Substitutions in a minibinder against a SiaC family protein

The site on this target, a bacterial SiaC family regulatory phosphoprotein domain-containing protein, poses a problem of mixed chemistry. Its helices expose leucine, phenylalanine and methionine side chains, with basic residues along one stretch and acidic residues along another. A binder has to cover the nonpolar surface while giving the neighboring charges either a partner or access to water.

Target sequence: MIMQQVEIEATYRSPHVIFNLEDNKFSFEGNSILVNVDEFYDPLLNWMDEYVKRKSKGEVEIVFDIEYTNLASAKRLVFFLYRLKELQDKGVAVKVYWRYYSNDSDAYEMGQDFAQMLELPIQFLQYEKLKKREIWSD

Starting binder, a helical design of 69 residues: REPLRRYVERMARHSPPSLSSSLRLFRAARRVSGNVAGIIRLLLDVFDESDSAEELFRLAVEAARRVAQ

Folding the sequences together gives this model.
């Protein structure tokens, strides 16, 4: 079975999601303040389970750039990050980037807590609101 | 296990209930237990059961106490 690439447009309550299989560059950007969090995240978790089964070598890069996260979303992000840890444990070069605004200590601390709990190396990238760059070059 | 028990009781008395405090309890429990998969399953169960930061923290404290026994 051939996996399909993922692109989900952002809404006010849900992030823009890209899982690009041509270059193995994935991203979450925007807000995650969903009420029906399972409906949004379960398909992504299932997709990632299949990706983990099939990916045995090489590299994947993933950027998390989420400004507002409710508790339910944060819990699902931990489940997603655990799949990245599983992928790393198989020997894939998993590069995780966590982008956050310089004045958003909550976002920074959440990312640090995730990295430490899962022993998943995360590179933290601080930016100023007026200098934010696109996650991936167009 | 005695250092974990002391840490858990200090956290229960002094820390505000939050996702961060709850994750730190599980991290401490994992370091003592050595059973990473077991602690992650416990964390997932606690996350599924809780509906608020306060309930999450209460369940995390209870879980960490059981690991410390």
């Amino acid at each position: 079975m051939i996996m399909q690439q993922v692109e989900i447009e952002a809404t006010y309550r849900s992030p823009h999601v890209i899982f690009n299989l041509e270059d193995n560059k994935f991203s979450f950007e925007g807000n995650s303040i969903l009420v029906n969090v399972d409906e949004f995240y379960d398909p992504l978790l299932n997709w990632m389970d299949e990706y983990v089964k099939r990916k045995s070598k090489g590299e994947v890069e993933i950027v998390f750039d989420i400004e507002y996260t409710n508790l339910a979303s944060a819990k699902r992000l931990v489940f997603f990050l655990y799949r990245l840890k599983e992928l790393q444990d198989k020997g894939v070069a998993v590069k995780v980037y966590w982008r956050y605004y310089s004045n958003d200590s909550d976002a920074y601390e959440m990312g640090q807590d995730f990295a430490q709990m899962l022993e998943l190396p995360i590179q933290f990238l601080q930016y100023e609101k007026l200098k934010k760059r696109e996650i991936w070059s167009d | 296990r005695e250092p974990l028990r002391r840490y858990v009781e200090r956290m229960a008395r002094h820390s505000p209930p939050s996702l961060s405090s709850s994750l730190r309890l599980f991290r401490a429990a994992r370091r003592v237990s050595g059973n990473v998969a077991g602690i992650i399953r416990l964390l997932l169960d606690v996350f599924d059961e809780s509906d608020s930061a306060e309930e999450l923290f209460r369940l995390a404290v209870e879980a960490a106490r059981r690991v410390a026994q």

All structures and changes in binding described here are computed from modelled interfaces, and none is measured. In the starting complex, binder helix 2 lies mainly against target residues D113 to E119, while helix 3 and the following loop face target residues K75 to Y82. Each mutant is made from the working design, the best ranked so far, and replaces it only by ranking higher.

The first mutant changes R to Q at position 27 in helix 2, where the arginine hydrogen bonds to target Q116 and rests against Q116 and M117. In the prediction, the change seems to hurt, and the starting design stays. The mutant cannot be placed reliably on the target, so no contacts are available to explain the loss.

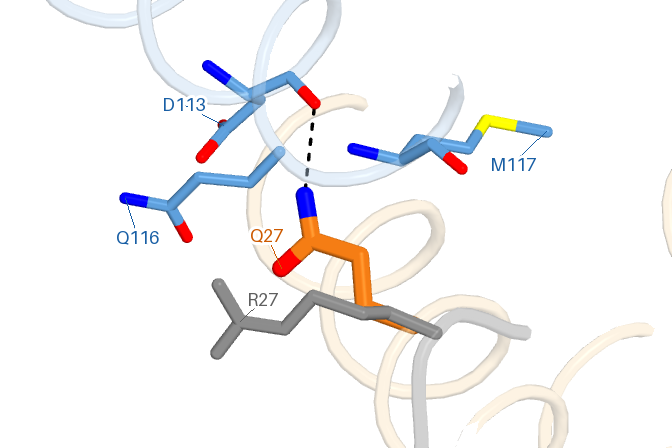
R to Q at position 27, with the old side chain in gray, the new one in orange, and target D113, Q116 and M117 in blue. Only one of the repeated predictions is pictured each time, with dashes for its possible hydrogen bonds; the text counts only contacts that most of the models share.

The next mutant combines R to A at position 27 with L to I at position 44. The arginine meets target Q116 and M117, and the leucine, in helix 3, touches target F79. This form is predicted to perform better than the working design, and both substitutions are kept. A27 still touches M117 and I44 still touches F79, while binder L43 eases away from M117. The hydrogen bond to Q116 appears dispensable, but neither substitution can be credited alone.

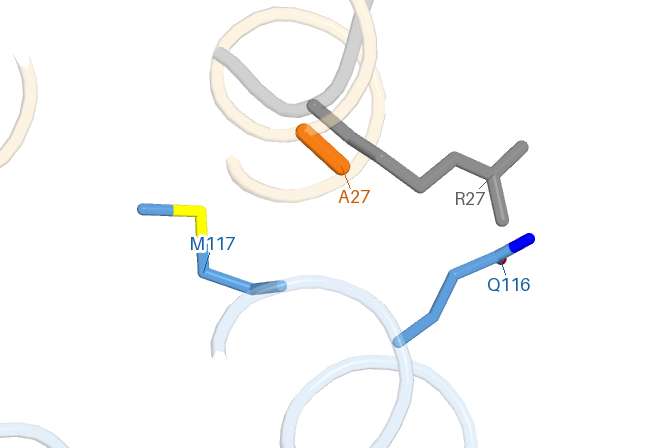
R to A at position 27, beside target Q116 and M117.

F to L at position 47 replaces a helix 3 ring that lies against target K75, V78 and F79. Following the substitution, the complex shows impaired predicted binding, so F47 stays. Leucine reaches the same residues and keeps the backbone hydrogen bond to K75. Elsewhere, binder L43 regains target M117 and binder S50 loses its hydrogen bond to K75, an exchange that does not clearly explain the result.

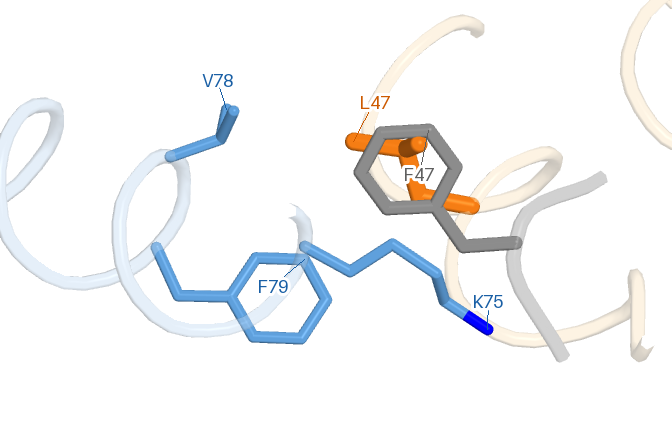
F to L at position 47, with target K75, V78 and F79.

L to A at position 43 shortens a helix 3 side chain that only grazes target V78, F79 and M117. The mutant is computed to be a better binder and becomes the working design. A43 settles against M117, and binder L23, A27 and I40 gain contact with target M117, Q116 and L118 respectively, although S50 loses its hydrogen bond to target K75. The smaller residue probably lets both helices sit closer to the target.

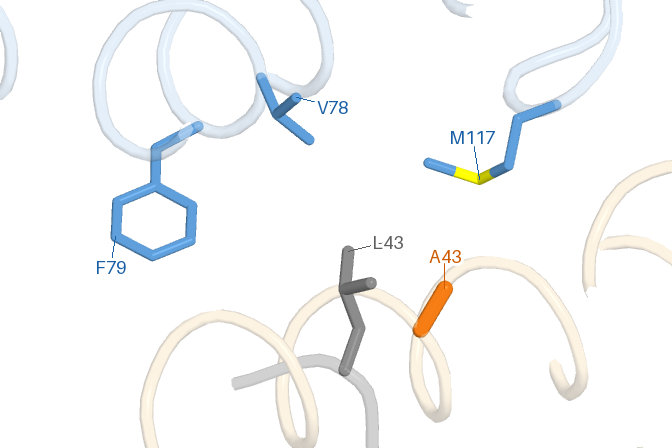
L to A at position 43, near target V78, F79 and M117.

L to W at position 19 enlarges a helix 2 residue that touches target L71 and A74. The predicted result is a large regression from the working design. Tryptophan keeps those neighbors and also reaches target F114, so lost contacts are not the explanation. The bulky indole may fit this space only with strain.

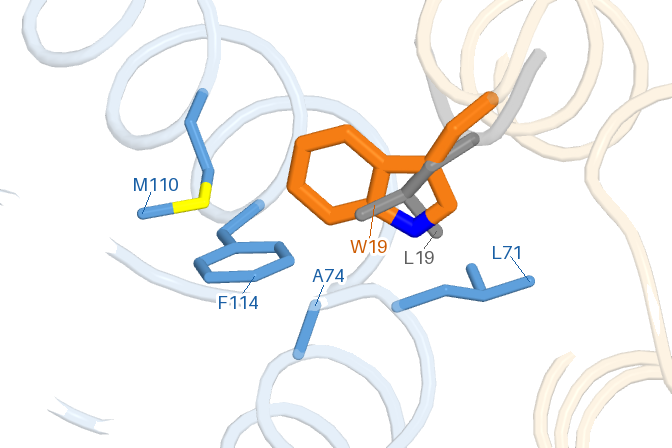
L to W at position 19, among target L71, A74, M110 and F114.

R to Y at position 24 replaces the helix 2 arginine that forms salt bridges with target E109 and D113. In the model, this seems to hurt badly, and no dependable bound arrangement emerges. A neutral aromatic ring cannot offset the carboxylates as arginine does, which is the likely cost.

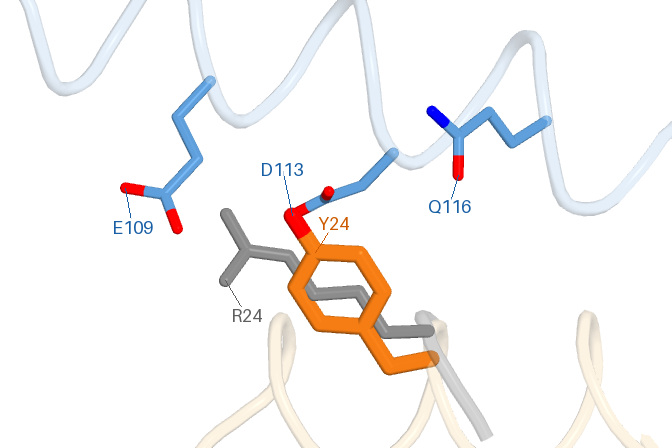
R to Y at position 24, with target E109, D113 and Q116.

L to G at position 23 removes a helix 2 side chain lying against target D113, F114 and M117. The glycine form is predicted to perform far worse than the working design, and its placement is uncertain. Glycine would leave nonpolar target surface uncovered, and its flexible backbone may also loosen the helix.

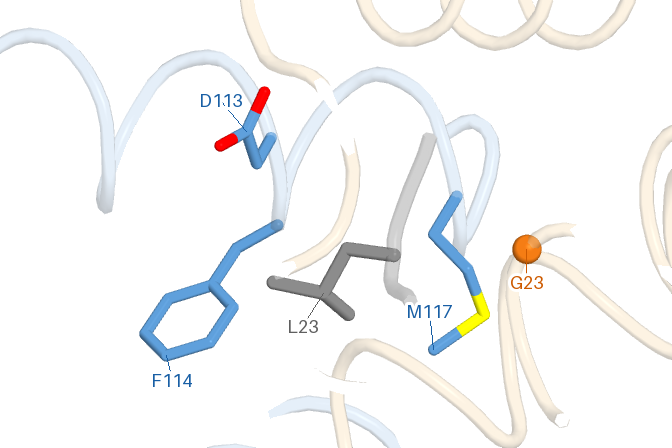
L to G at position 23, laid onto the earlier design's pose beside target D113, F114 and M117.

R to V at position 24 puts a small, branched hydrocarbon in place of the arginine paired with target E109 and D113. Following this substitution, modelled binding is severely impaired. Valine only brushes D113, and a new salt bridge between binder D48 and target R76 does not make up the difference. Taken with the tyrosine result, this suggests that the position needs a positive charge with enough reach.

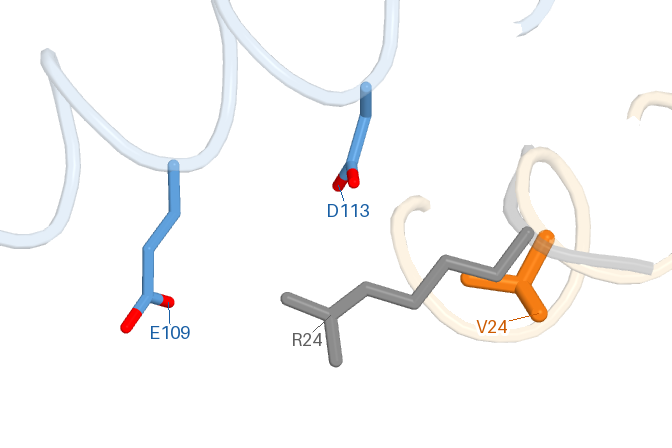
R to V at position 24, facing target E109 and D113.

F to L at position 47 is now made in the working design that carries A43. Here the phenylalanine touches target V78 and F79, and its backbone hydrogen bonds to target K75. The mutant is predicted to be a far better binder, and L47 is carried forward. Leucine preserves these interactions and adds packing against K75.

The same substitution ranks worse with L43 present, and position 43 is the only difference between the two backgrounds. Positions 43 and 47 lie about one helical turn apart, so alanine at the first may let the helix settle where leucine at the second fits best.

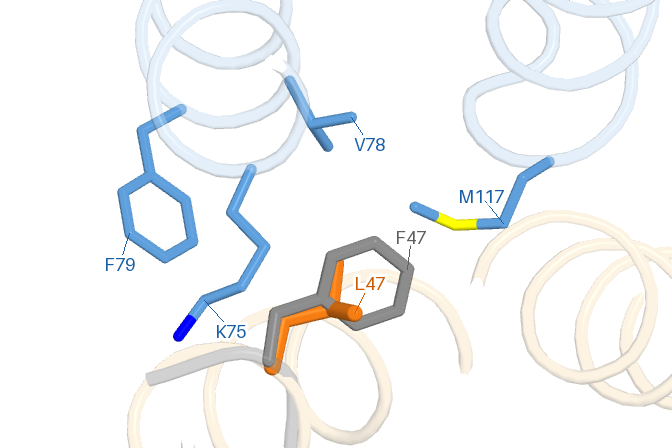
F to L at position 47, with target K75, V78, F79 and M117.

Another mutant pairs L to P at position 23 with D to E at position 51. L23 contacts target D113, F114 and M117, while D51, in the loop after helix 3, touches target A72 and forms salt bridges with K75 and R76. The computed outcome is a steep regression, with no trustworthy model of the complex. Proline lacks the amide hydrogen a helix relies on and is the more obvious suspect, but the effect of the longer acid cannot be separated from it.

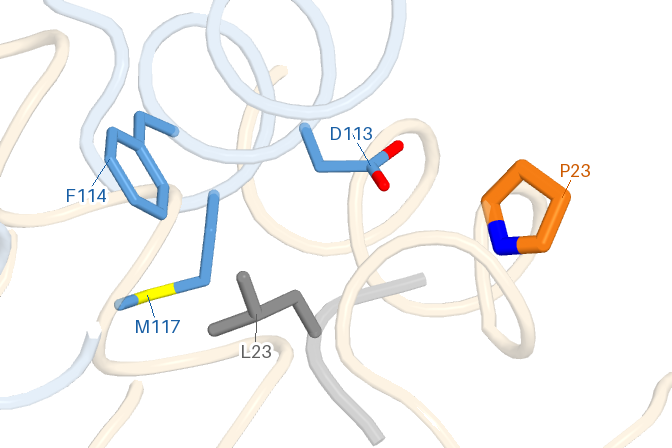
L to P at position 23, superimposed on the earlier design's pose with target D113, F114 and M117.

A to V at position 53 adds bulk to a helix 4 residue that just reaches target L71. The change seems to hurt predicted binding and is dropped. Valine makes fuller contact with L71, but binder L19, R24 and F26 lose their packing against target A74, D113 and M117 respectively. The local gain may come at the price of shifting helix 2.

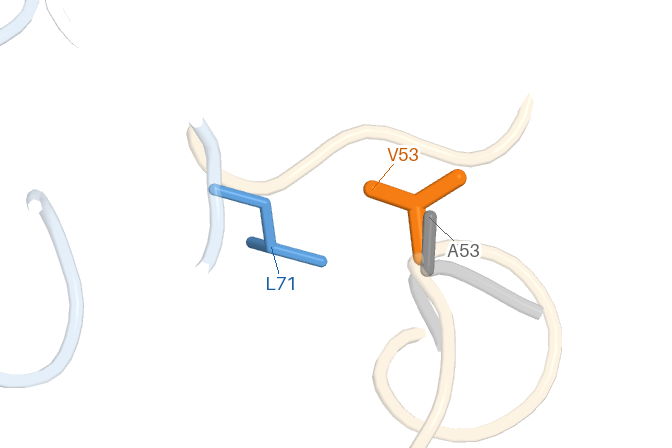
A to V at position 53, next to target L71.

N to D at position 35 places a negative charge in the loop between helices 2 and 3, where the asparagine has no lasting contact with the target. This form is expected to perform on a par with the working design, which keeps N35. Aspartate finds no steady partner either, presumably the reason its charge matters little.

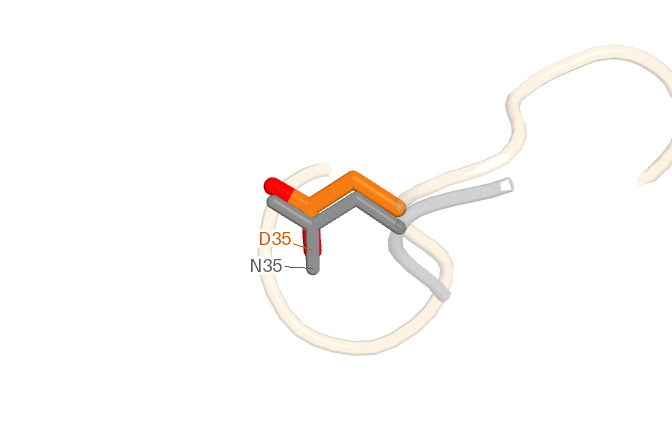
N to D at position 35, with no target residue close enough to draw.

L to A at position 56 trims a helix 4 side chain in glancing contact with target L71 and K75. Afterward, the complex shows greatly impaired binding in the prediction, and the binder's position is unresolved. Such light contacts hardly account for so large a loss. The leucine may instead support the binder's own fold behind the interface.

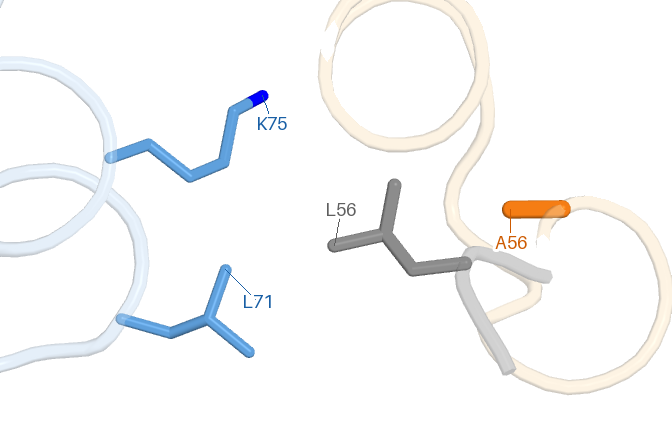
L to A at position 56, laid onto the earlier design's pose near target L71 and K75.

R to Q at position 30 comes together with I to R at position 40. R30, in helix 2, forms a salt bridge with target E119 and a hydrogen bond to the backbone of Q116, while I40, in helix 3, lies against target Y82 and L118. The mutant is modelled as a worse binder than the working design.

Q30 hydrogen bonds to the backbone of target M117. R40 keeps the isoleucine's neighbors, reaches M117, bonds to the L118 backbone and takes over the E119 salt bridge, but it also comes close to the positive charge of target K85. Binder L19 and V36 gain contacts as F26, L47 and D51 lose some. Repulsion and disturbed packing may outweigh the gains, though neither substitution is tested alone.

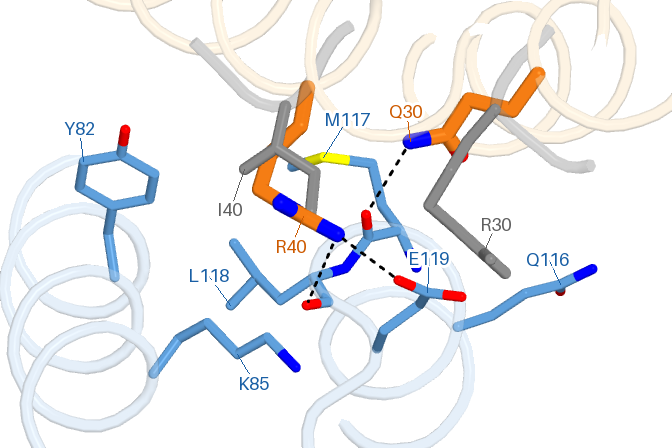
I to R at position 40 and R to Q at position 30, with target Y82, K85, Q116, M117, L118 and E119.

L to R at position 59 charges a helix 4 position that makes no consistent contact with the target. The prediction is essentially no change from the working design, and L59 stays. Arginine also remains off the interface. Binder L19, L47 and D51 lose some packing, apparently at little net cost.

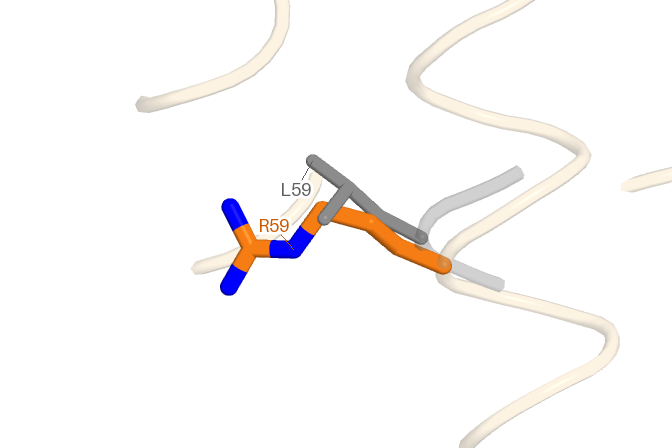
L to R at position 59, with no target residue near enough to show.

I to Y at position 44 introduces an aromatic ring where isoleucine meets target F79 and Y82. By the model's estimate, this seems to hurt a great deal. Tyrosine keeps those contacts and adds a hydrogen bond to target R83, yet binder L19, R24 and F26 lose packing against target A74, D113 and M117. A large residue on helix 3 may tilt helix 2 out of its seat.

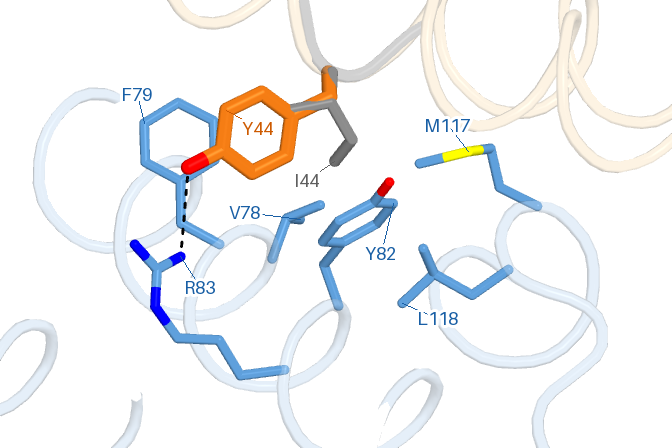
I to Y at position 44, among target V78, F79, Y82, R83, M117 and L118.

A to I at position 27 enlarges the helix 2 alanine that touches target Q116. The isoleucine form is predicted to perform about as well as the working design, so A27 remains. Isoleucine spans target D113, Q116 and M117, and binder L56 closes on target L71, while binder L23 loses D113 and F26 loses M117. The gains and losses plausibly cancel.

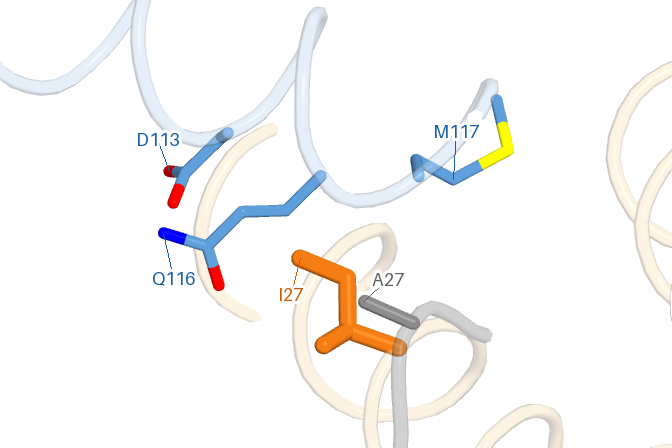
A to I at position 27, beside target D113, Q116 and M117.

L to Q at position 19 is combined with L to I at position 56. L19 rests on target L71 and A74, and L56 skims target L71 and K75. Following these substitutions, computed binding is sharply impaired, and the model settles on no reliable complex. A polar amide may suit the nonpolar patch poorly, or isoleucine's branching may disturb helix 4, and this mutant cannot distinguish between them.

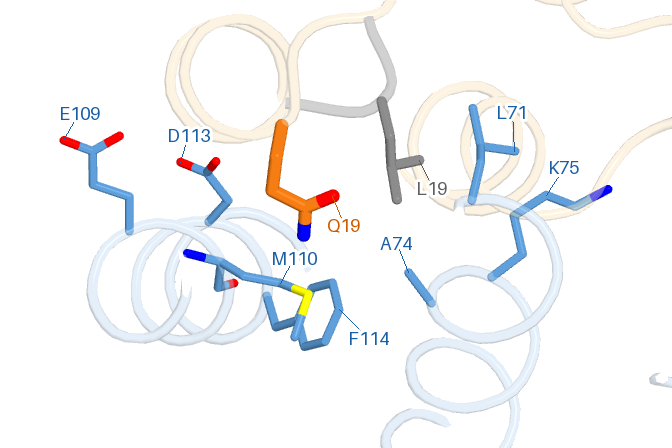
L to Q at position 19, overlaid on the earlier design's pose with target L71, A74, K75, E109, M110, D113 and F114.

The best design overall carries R to A at position 27, L to A at position 43, L to I at position 44 and F to L at position 47. It ranks far above the start in predicted binding, and its interface is modelled with confidence.

Its sequence: REPLRRYVERMARHSPPSLSSSLRLFAAARRVSGNVAGIIRLAIDVLDESDSAEELFRLAVEAARRVAQ

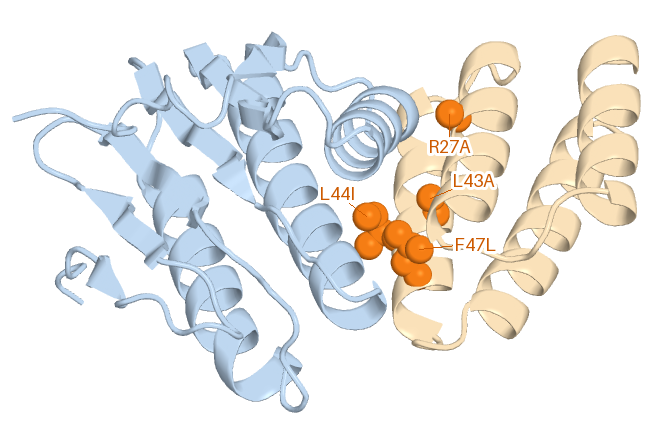
The whole final complex, with the target in pale blue, the binder in pale orange and the side chains that differ from the start as orange spheres.

For this target, the predictions favor a closely seated nonpolar face built mostly from small and medium side chains. On helix 2, that means leucine at position 19 against target L71 and A74, and leucine at 23 against F114 and M117, with binder F26 also covering M117. Position 27 accepts alanine or isoleucine. On helix 3, isoleucines at 40 and 44 cover target F79, Y82 and L118, and alanine at 43 sits against M117. Leucine at 47, over target V78 and F79, is favored with A43 but not with L43. Leucine is also preferred at 56, despite its light contact.

Around this face, the favored design matches the target's charges. The clearest case is binder R24 opposite target D113. Binder R30 pairs with target E119 and binder D51 with target K75 and R76, though neither is varied alone. Hydrogen bonds from binder S20 to D113, and from the backbone of L47 and S50 to K75, complete the rim.

The predictions disfavor large aromatics at 19 and 44, extra bulk at 53, neutral replacements at 24, helix-breaking residues at 23, truncation at 56 and possibly a positive charge near target K85. An added contact appears worthwhile only if the rest of the interface stays seated.